# Shaping an antibody against a bacterial stress-response barrel protein

The target is a bacterial protein containing a stress-response A/B barrel domain. The site is a mostly helical surface, and the binder is an antibody Fv, made of paired heavy-chain and light-chain variable domains.

Target sequence: MIKHIVAWKLKEENKKENALKIKVALEDLKDFIPEIKHIEVGINLNNTSAAMDVVLYSEFDNMNDLNSYQVNPHHVKTSNFVKSVVTERKVVDYEV

Starting antibody: VH: QITLKESGPTLVKPTQTLTLTCTFSGFSLTEYDEAVSWIRQPPGKALEWLASIFSNDLKYYNPSLKSRLTVTKDTSKNQVVLTMTNMDPVDTATYYCARSDGGFFDYWGQGTLVTVSS VL: DIQMTQSPSSLSTSVGDRVTITCRASQDEILLGAWYQQKPGKAPKLLIYDFTLRQSGVASRFSGSGSGTDFTFTISSLQPEDVATYFCQQLGPTQLTFGQGTKLEIK

Numbering is sequential along each chain, with no antibody scheme applied. The site spans helical target residues from N67 to K83, plus R89 on a strand. Every structure and binding effect here is a computational prediction, with nothing measured experimentally. Each trial mutates the best design so far, called the parent.

## 1. What does heavy-chain Y32P + light-chain L91W do?

Heavy-chain Y32, in CDR-H1, touches target Q70, H75, S79 and R89 and hydrogen-bonds to S79. Light-chain L91, in CDR-L3, meets target P73. Predicted affinity decreases sharply, and no reliable binding arrangement emerges. Proline may reshape its loop, but neither mutation can be singled out.

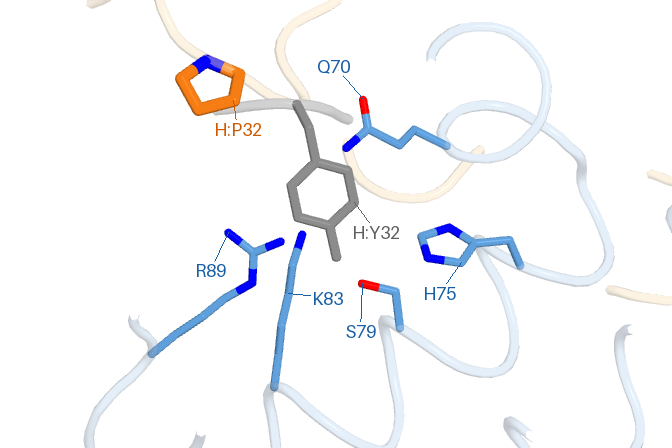
Heavy-chain Y32P near target Q70, H75, S79 and R89, with the old side chain gray, the new one orange and target residues blue. These views use one predicted model apiece and draw its polar contacts as dashes; some don't hold up in repeat predictions, and the text doesn't count them.

## 2. How does light-chain L31R + P93V fare?

Light-chain L31, in CDR-L1, rests against target P73 and H74, which light-chain P93 in CDR-L3 only grazes. Predicted affinity is far lower. The arginine finds no stable contact, and the valine skims target P73. Heavy-chain contacts shift too, with G102 losing its backbone hydrogen bond to target N80. Arginine may be unwelcome near the target's positive K77.

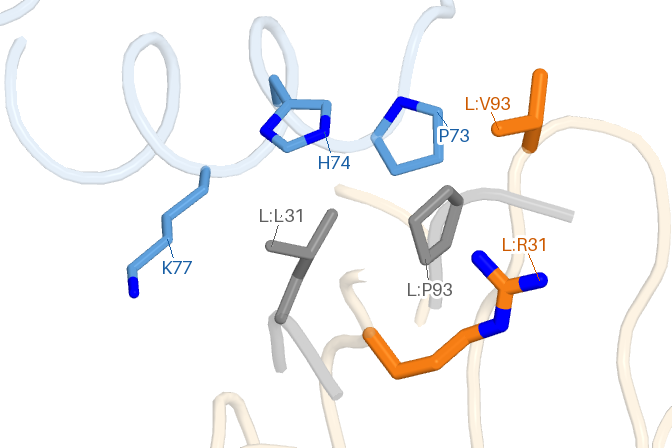
Light-chain L31R + P93V near target P73, H74 and K77.

## 3. What about light-chain L91W alone?

Tryptophan replaces the leucine lying against target P73. Predicted affinity is essentially unchanged, so the parent stays. The larger ring also reaches target V76, without evident benefit. This suggests that the loss in trial 1 involves heavy-chain Y32P, alone or in combination.

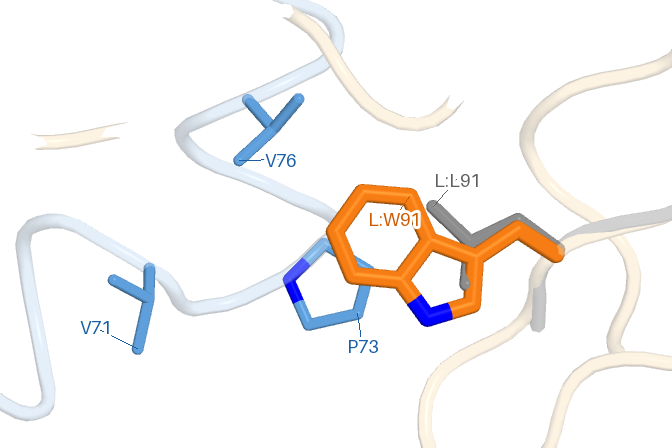
Light-chain L91W beside target V71, P73 and V76.

## 4. What comes of heavy-chain N56T + light-chain L91N?

Heavy-chain N56, in CDR-H2, touches target N67 and hydrogen-bonds to its backbone, while light-chain L91 contacts target P73. The pair is expected to reduce affinity. Threonine keeps the contact without the bond, the new asparagine has no steady partner, and the bond to target N80 disappears. Any of these losses could contribute.

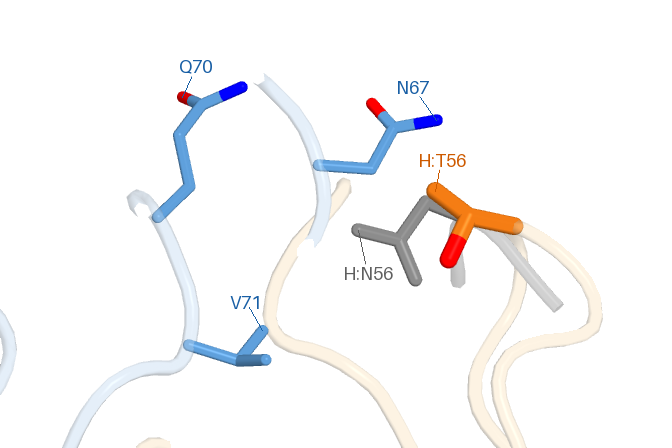
Heavy-chain N56T with target N67, Q70 and V71.

## 5. What happens with heavy-chain Y32D + light-chain L31A?

The tyrosine spans target Q70, H75, S79 and R89, and the leucine covers target P73 and H74. Predicted affinity is lower. Aspartate touches Q70 and forms a salt bridge with R89, while alanine retains only P73. The new charge pair apparently cannot repay the lost packing and hydrogen bond.

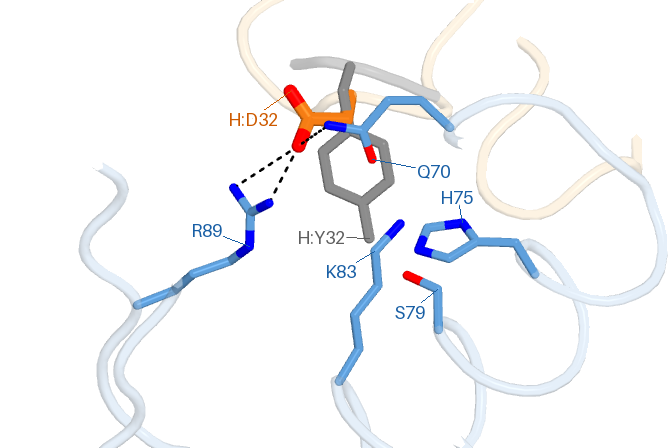
Heavy-chain Y32D among target Q70, H75, S79 and R89.

## 6. Where does heavy-chain D33W + light-chain L32Q lead?

Heavy-chain D33, in CDR-H1, forms a salt bridge with target K83. Light-chain L32, in CDR-L1, leans on target K77. Predicted affinity decreases steeply, and the antibody cannot be placed reliably. Removing a charge pair and a nonpolar contact together may be too costly.

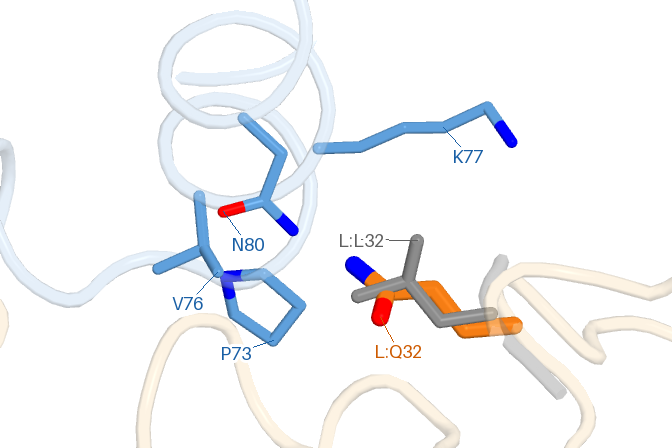
Light-chain L32Q near target P73, V76, K77 and N80.

## 7. What does heavy-chain L58K + light-chain L31Y change?

Heavy-chain L58, in CDR-H2, contacts target N67, and light-chain L31 contacts target P73 and H74. These mutations are expected to reduce affinity greatly. The modelled complex is too uncertain to show whether the added charge or the added bulk is responsible.

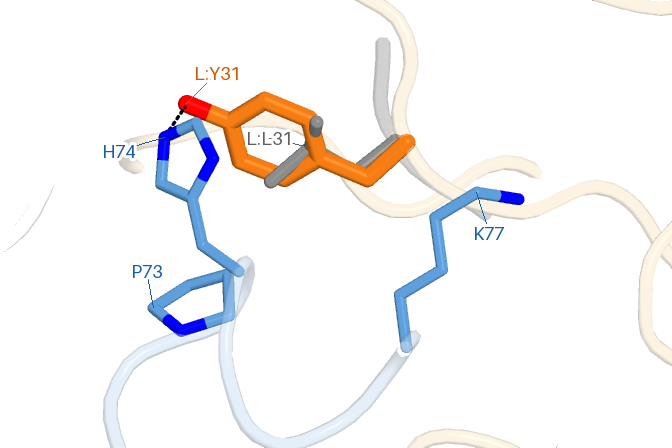
Light-chain L31Y beside target P73, H74 and K77.

## 8. How does light-chain L32H fare?

A polar ring replaces the leucine resting on target K77. Predicted affinity is much lower, and no dependable pose remains. This time one mutation accounts for the loss. Leucine probably suits the hydrocarbon stem of the lysine better than histidine does.

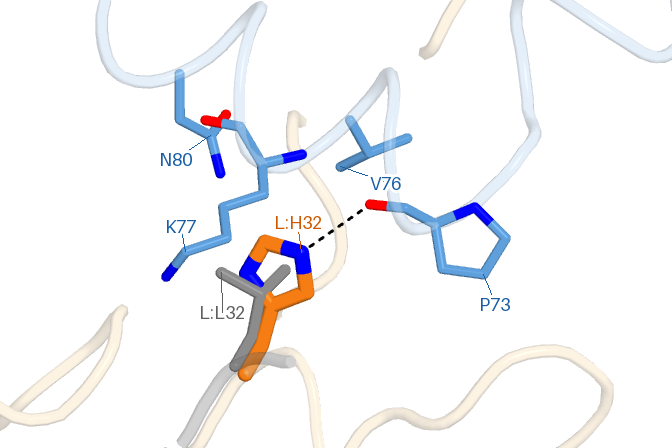
Light-chain L32H with target P73, V76, K77 and N80.

## 9. What follows from heavy-chain Y32D + G102V?

Heavy-chain Y32 hydrogen-bonds to target S79 amid its other contacts, and G102, in CDR-H3, bonds to target N80 through its backbone. Predicted affinity decreases markedly, leaving the binding geometry unresolved. Branched valine may not fit where glycine brings the loop close, though its effect is not isolated.

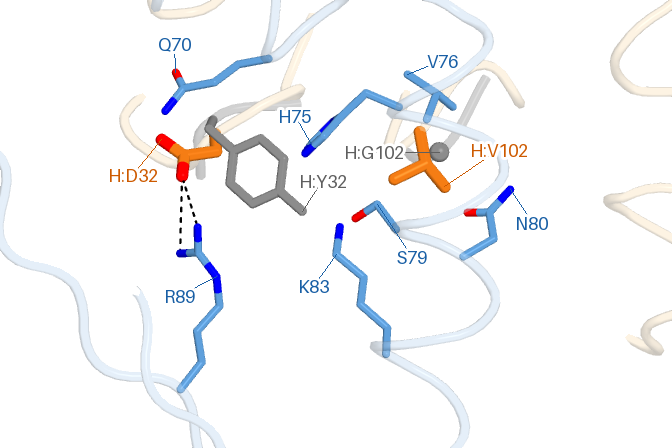
Heavy-chain Y32D + G102V near target Q70, S79, N80 and R89.

## 10. What about heavy-chain L58V + light-chain L31P?

The heavy-chain leucine touches target N67, and the light-chain leucine touches target P73 and H74. Predicted affinity increases, and both mutations enter the parent.

Valine contacts target N67 and V71. Proline keeps the old contacts and adds a backbone hydrogen bond to target K77, while neighboring light-chain L32 gains target P73 and V76. The compact residues may let the loops settle more snugly, but the credit belongs to the pair.

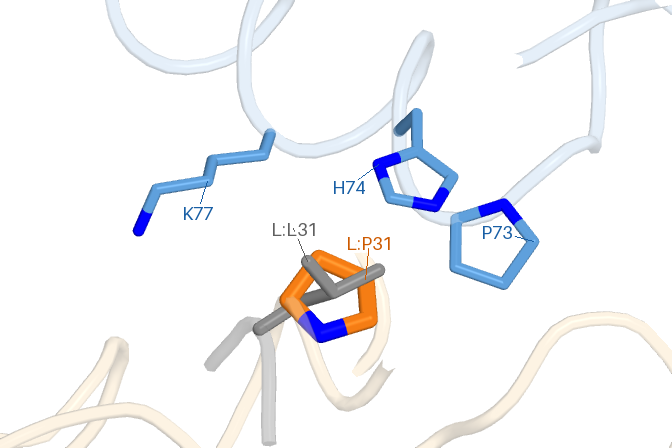
Light-chain L31P beside target P73, H74 and K77.

## 11. What does heavy-chain Y32P + light-chain P31A do?

Heavy-chain Y32 touches target Q70, H75 and R89 and bonds to S79. Light-chain P31 meets target P73 and H74 and bonds to K77. Predicted affinity is far lower, with no trustworthy placement of the antibody. Adding proline to one loop while removing it from another may unsettle both.

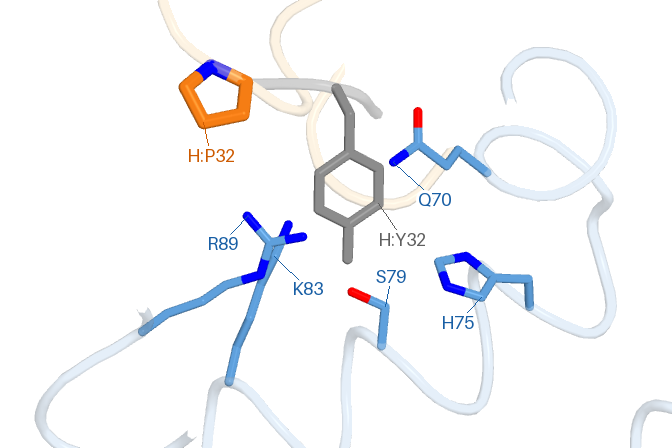
Heavy-chain Y32P among target Q70, H75, S79 and R89.

## 12. What comes of heavy-chain V36I + Y60H?

Heavy-chain V36, in CDR-H1, has no consistent target contact, while Y60, in CDR-H2, lies against target V71. The pair is expected to enhance affinity and is carried forward. Isoleucine also lacks a steady partner, histidine only brushes V71, and light-chain P31 gains packing against target K77. These contacts do little to explain the gain, which may reflect altered loop positioning.

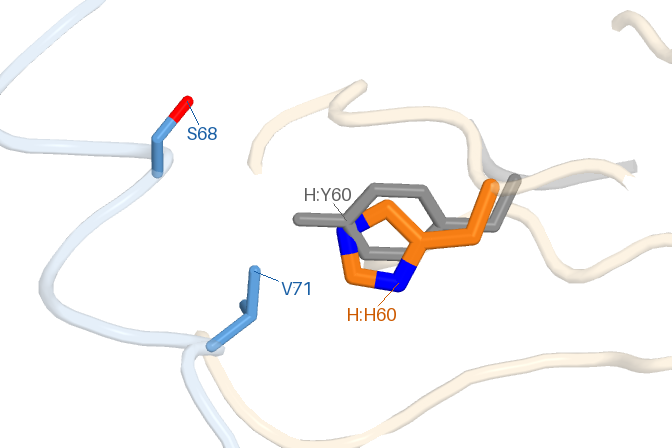
Heavy-chain Y60H near target S68 and V71.

## 13. What happens with heavy-chain D33L + light-chain D50Y?

Both aspartates form salt bridges in the parent: heavy-chain D33 with target K83, and light-chain D50, in CDR-L2, with target K77. Predicted affinity decreases. Leucine makes only glancing contacts, tyrosine makes no lasting ones, and light-chain P31 loses its hydrogen bond to K77. The likeliest cost is depriving the lysines of these negative partners.

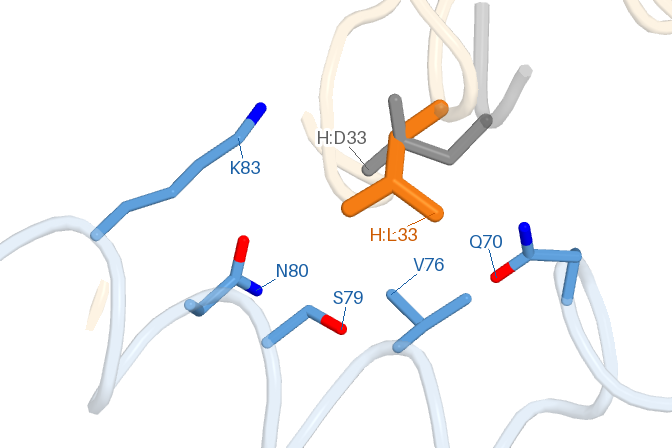
Heavy-chain D33L with target Q70, V76, S79, N80 and K83.

## 14. How does heavy-chain V58H + light-chain L91V fare?

Heavy-chain V58 sits against target N67 and V71, and light-chain L91 against target P73. Predicted affinity is lower. Histidine trades N67 for target S68 while keeping V71, and the new valine still reaches P73. The fit may be poorer at either position, but the contacts do not say which.

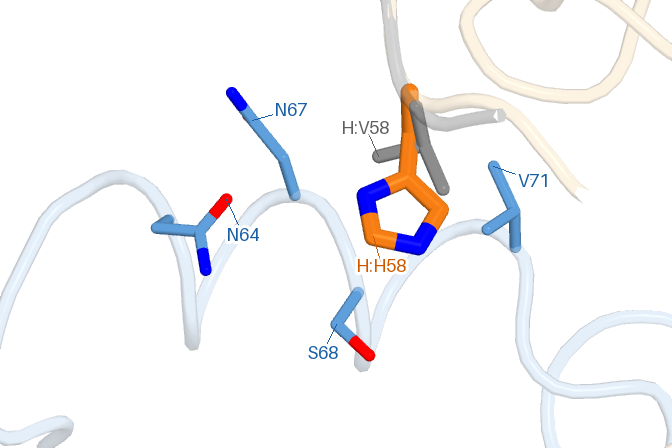
Heavy-chain V58H near target N67, S68 and V71.

## 15. Where does heavy-chain G102S + light-chain G92I lead?

The backbone of heavy-chain G102 bonds to target N80, and light-chain G92, in CDR-L3, skims target P73. The change is expected to reduce affinity. Serine still hydrogen-bonds to N80, isoleucine stays marginal, and light-chain P93 gains contact with target P73 and H74. With no obvious contact lost, the cost may lie in backbone shapes that glycine adopts more easily.

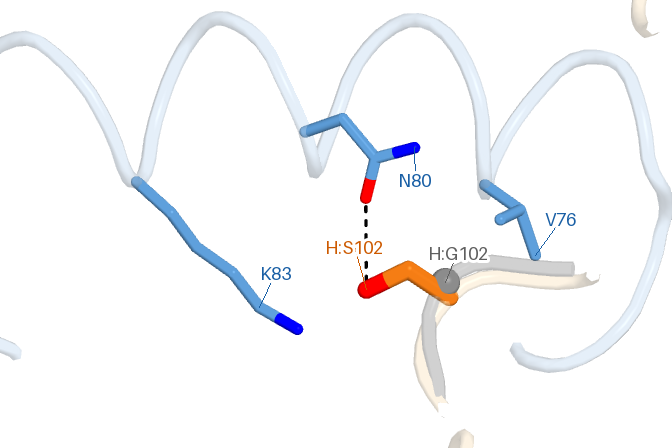
Heavy-chain G102S beside target V76, N80 and K83.

## 16. What does light-chain P93D change?

This proline sits at the fringe of target P73 and H74. Predicted affinity holds about steady, and the parent is retained. Aspartate makes equally faint contacts, suggesting that its charge finds little to engage.

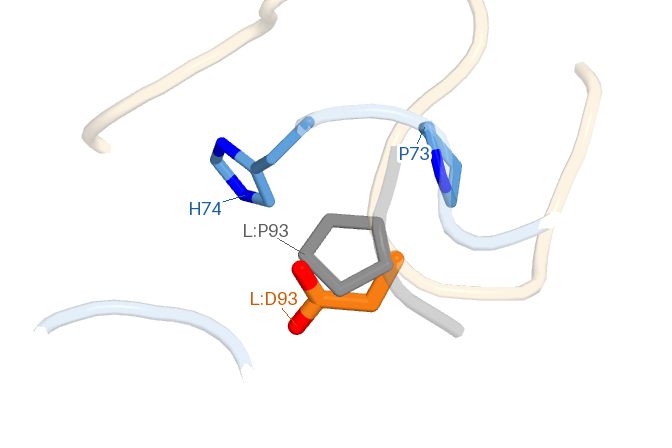
Light-chain P93D near target P73 and H74.

## 17. What does light-chain L91W do in this parent?

Light-chain L91 still rests on target P73. Predicted affinity is higher, and the mutation is kept. Tryptophan covers target P73 and V76, a nonpolar patch suited to its broad ring. It makes the same contacts without benefit in trial 3, so the intervening mutations may help seat it.

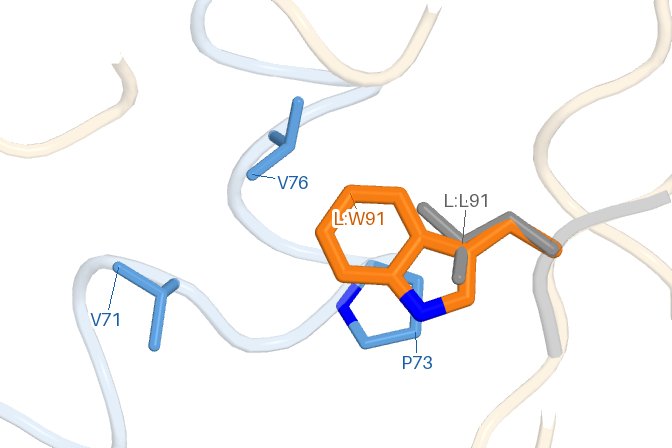
Light-chain L91W with target V71, P73 and V76.

## 18. What about heavy-chain Y32P + D33E?

Heavy-chain Y32 touches target Q70 and H75 and bonds to S79, while D33 pairs with target K83. Predicted affinity is about the same, so neither mutation is kept. Proline retains only Q70, and glutamate preserves the salt bridge. Given the losses in trials 1 and 11, either the longer acid or the remodelled interface may be compensating for proline.

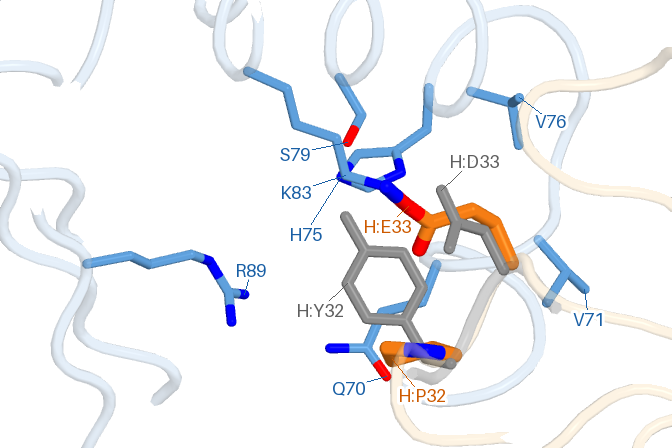
Heavy-chain Y32P + D33E near target Q70, H75, S79 and K83.

## What this target wants from a binder

The best design comes from trial 17, combining heavy-chain V36I + L58V + Y60H with light-chain L31P + L91W. Its interface is confidently modelled, and its predicted affinity is far higher than at the start.

Final antibody: VH: QITLKESGPTLVKPTQTLTLTCTFSGFSLTEYDEAISWIRQPPGKALEWLASIFSNDVKHYNPSLKSRLTVTKDTSKNQVVLTMTNMDPVDTATYYCARSDGGFFDYWGQGTLVTVSS VL: DIQMTQSPSSLSTSVGDRVTITCRASQDEIPLGAWYQQKPGKAPKLLIYDFTLRQSGVASRFSGSGSGTDFTFTISSLQPEDVATYFCQQWGPTQLTFGQGTKLEIK

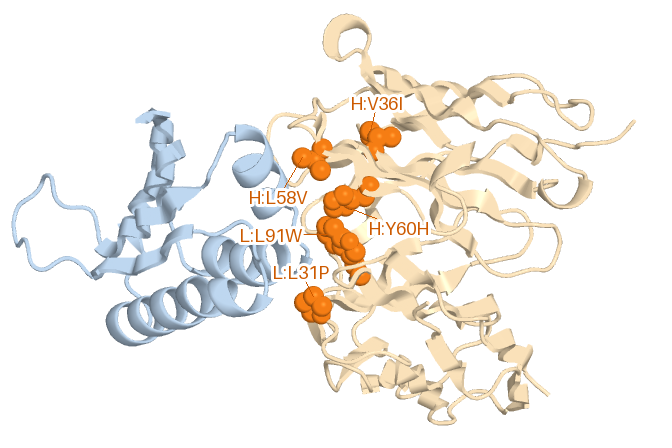
The final complex, with the target pale blue, the antibody pale orange and side chains that differ from the start as orange spheres.

The predictions favor nonpolar cover over target P73, V76 and the stem of K77, supplied by light-chain P31, L32 and W91. Around target N67 and V71, they favor heavy-chain N56 as a hydrogen-bond partner and compact V58, alongside the rings of F54 and H60.

They also favor acids facing the lysines: light-chain D50 for target K77, and heavy-chain D33, or possibly glutamate, for target K83. Heavy-chain Y32 and G102 add hydrogen bonds to target S79 and N80, although the tyrosine is replaceable in one setting.

The clearest thing to avoid is a polar replacement for light-chain L32. Paired mutations also argue against removing those acids, placing bulky residues at light-chain 31, or replacing heavy-chain G102. Context matters as well, since light-chain L91W raises predicted affinity only after other positions have changed.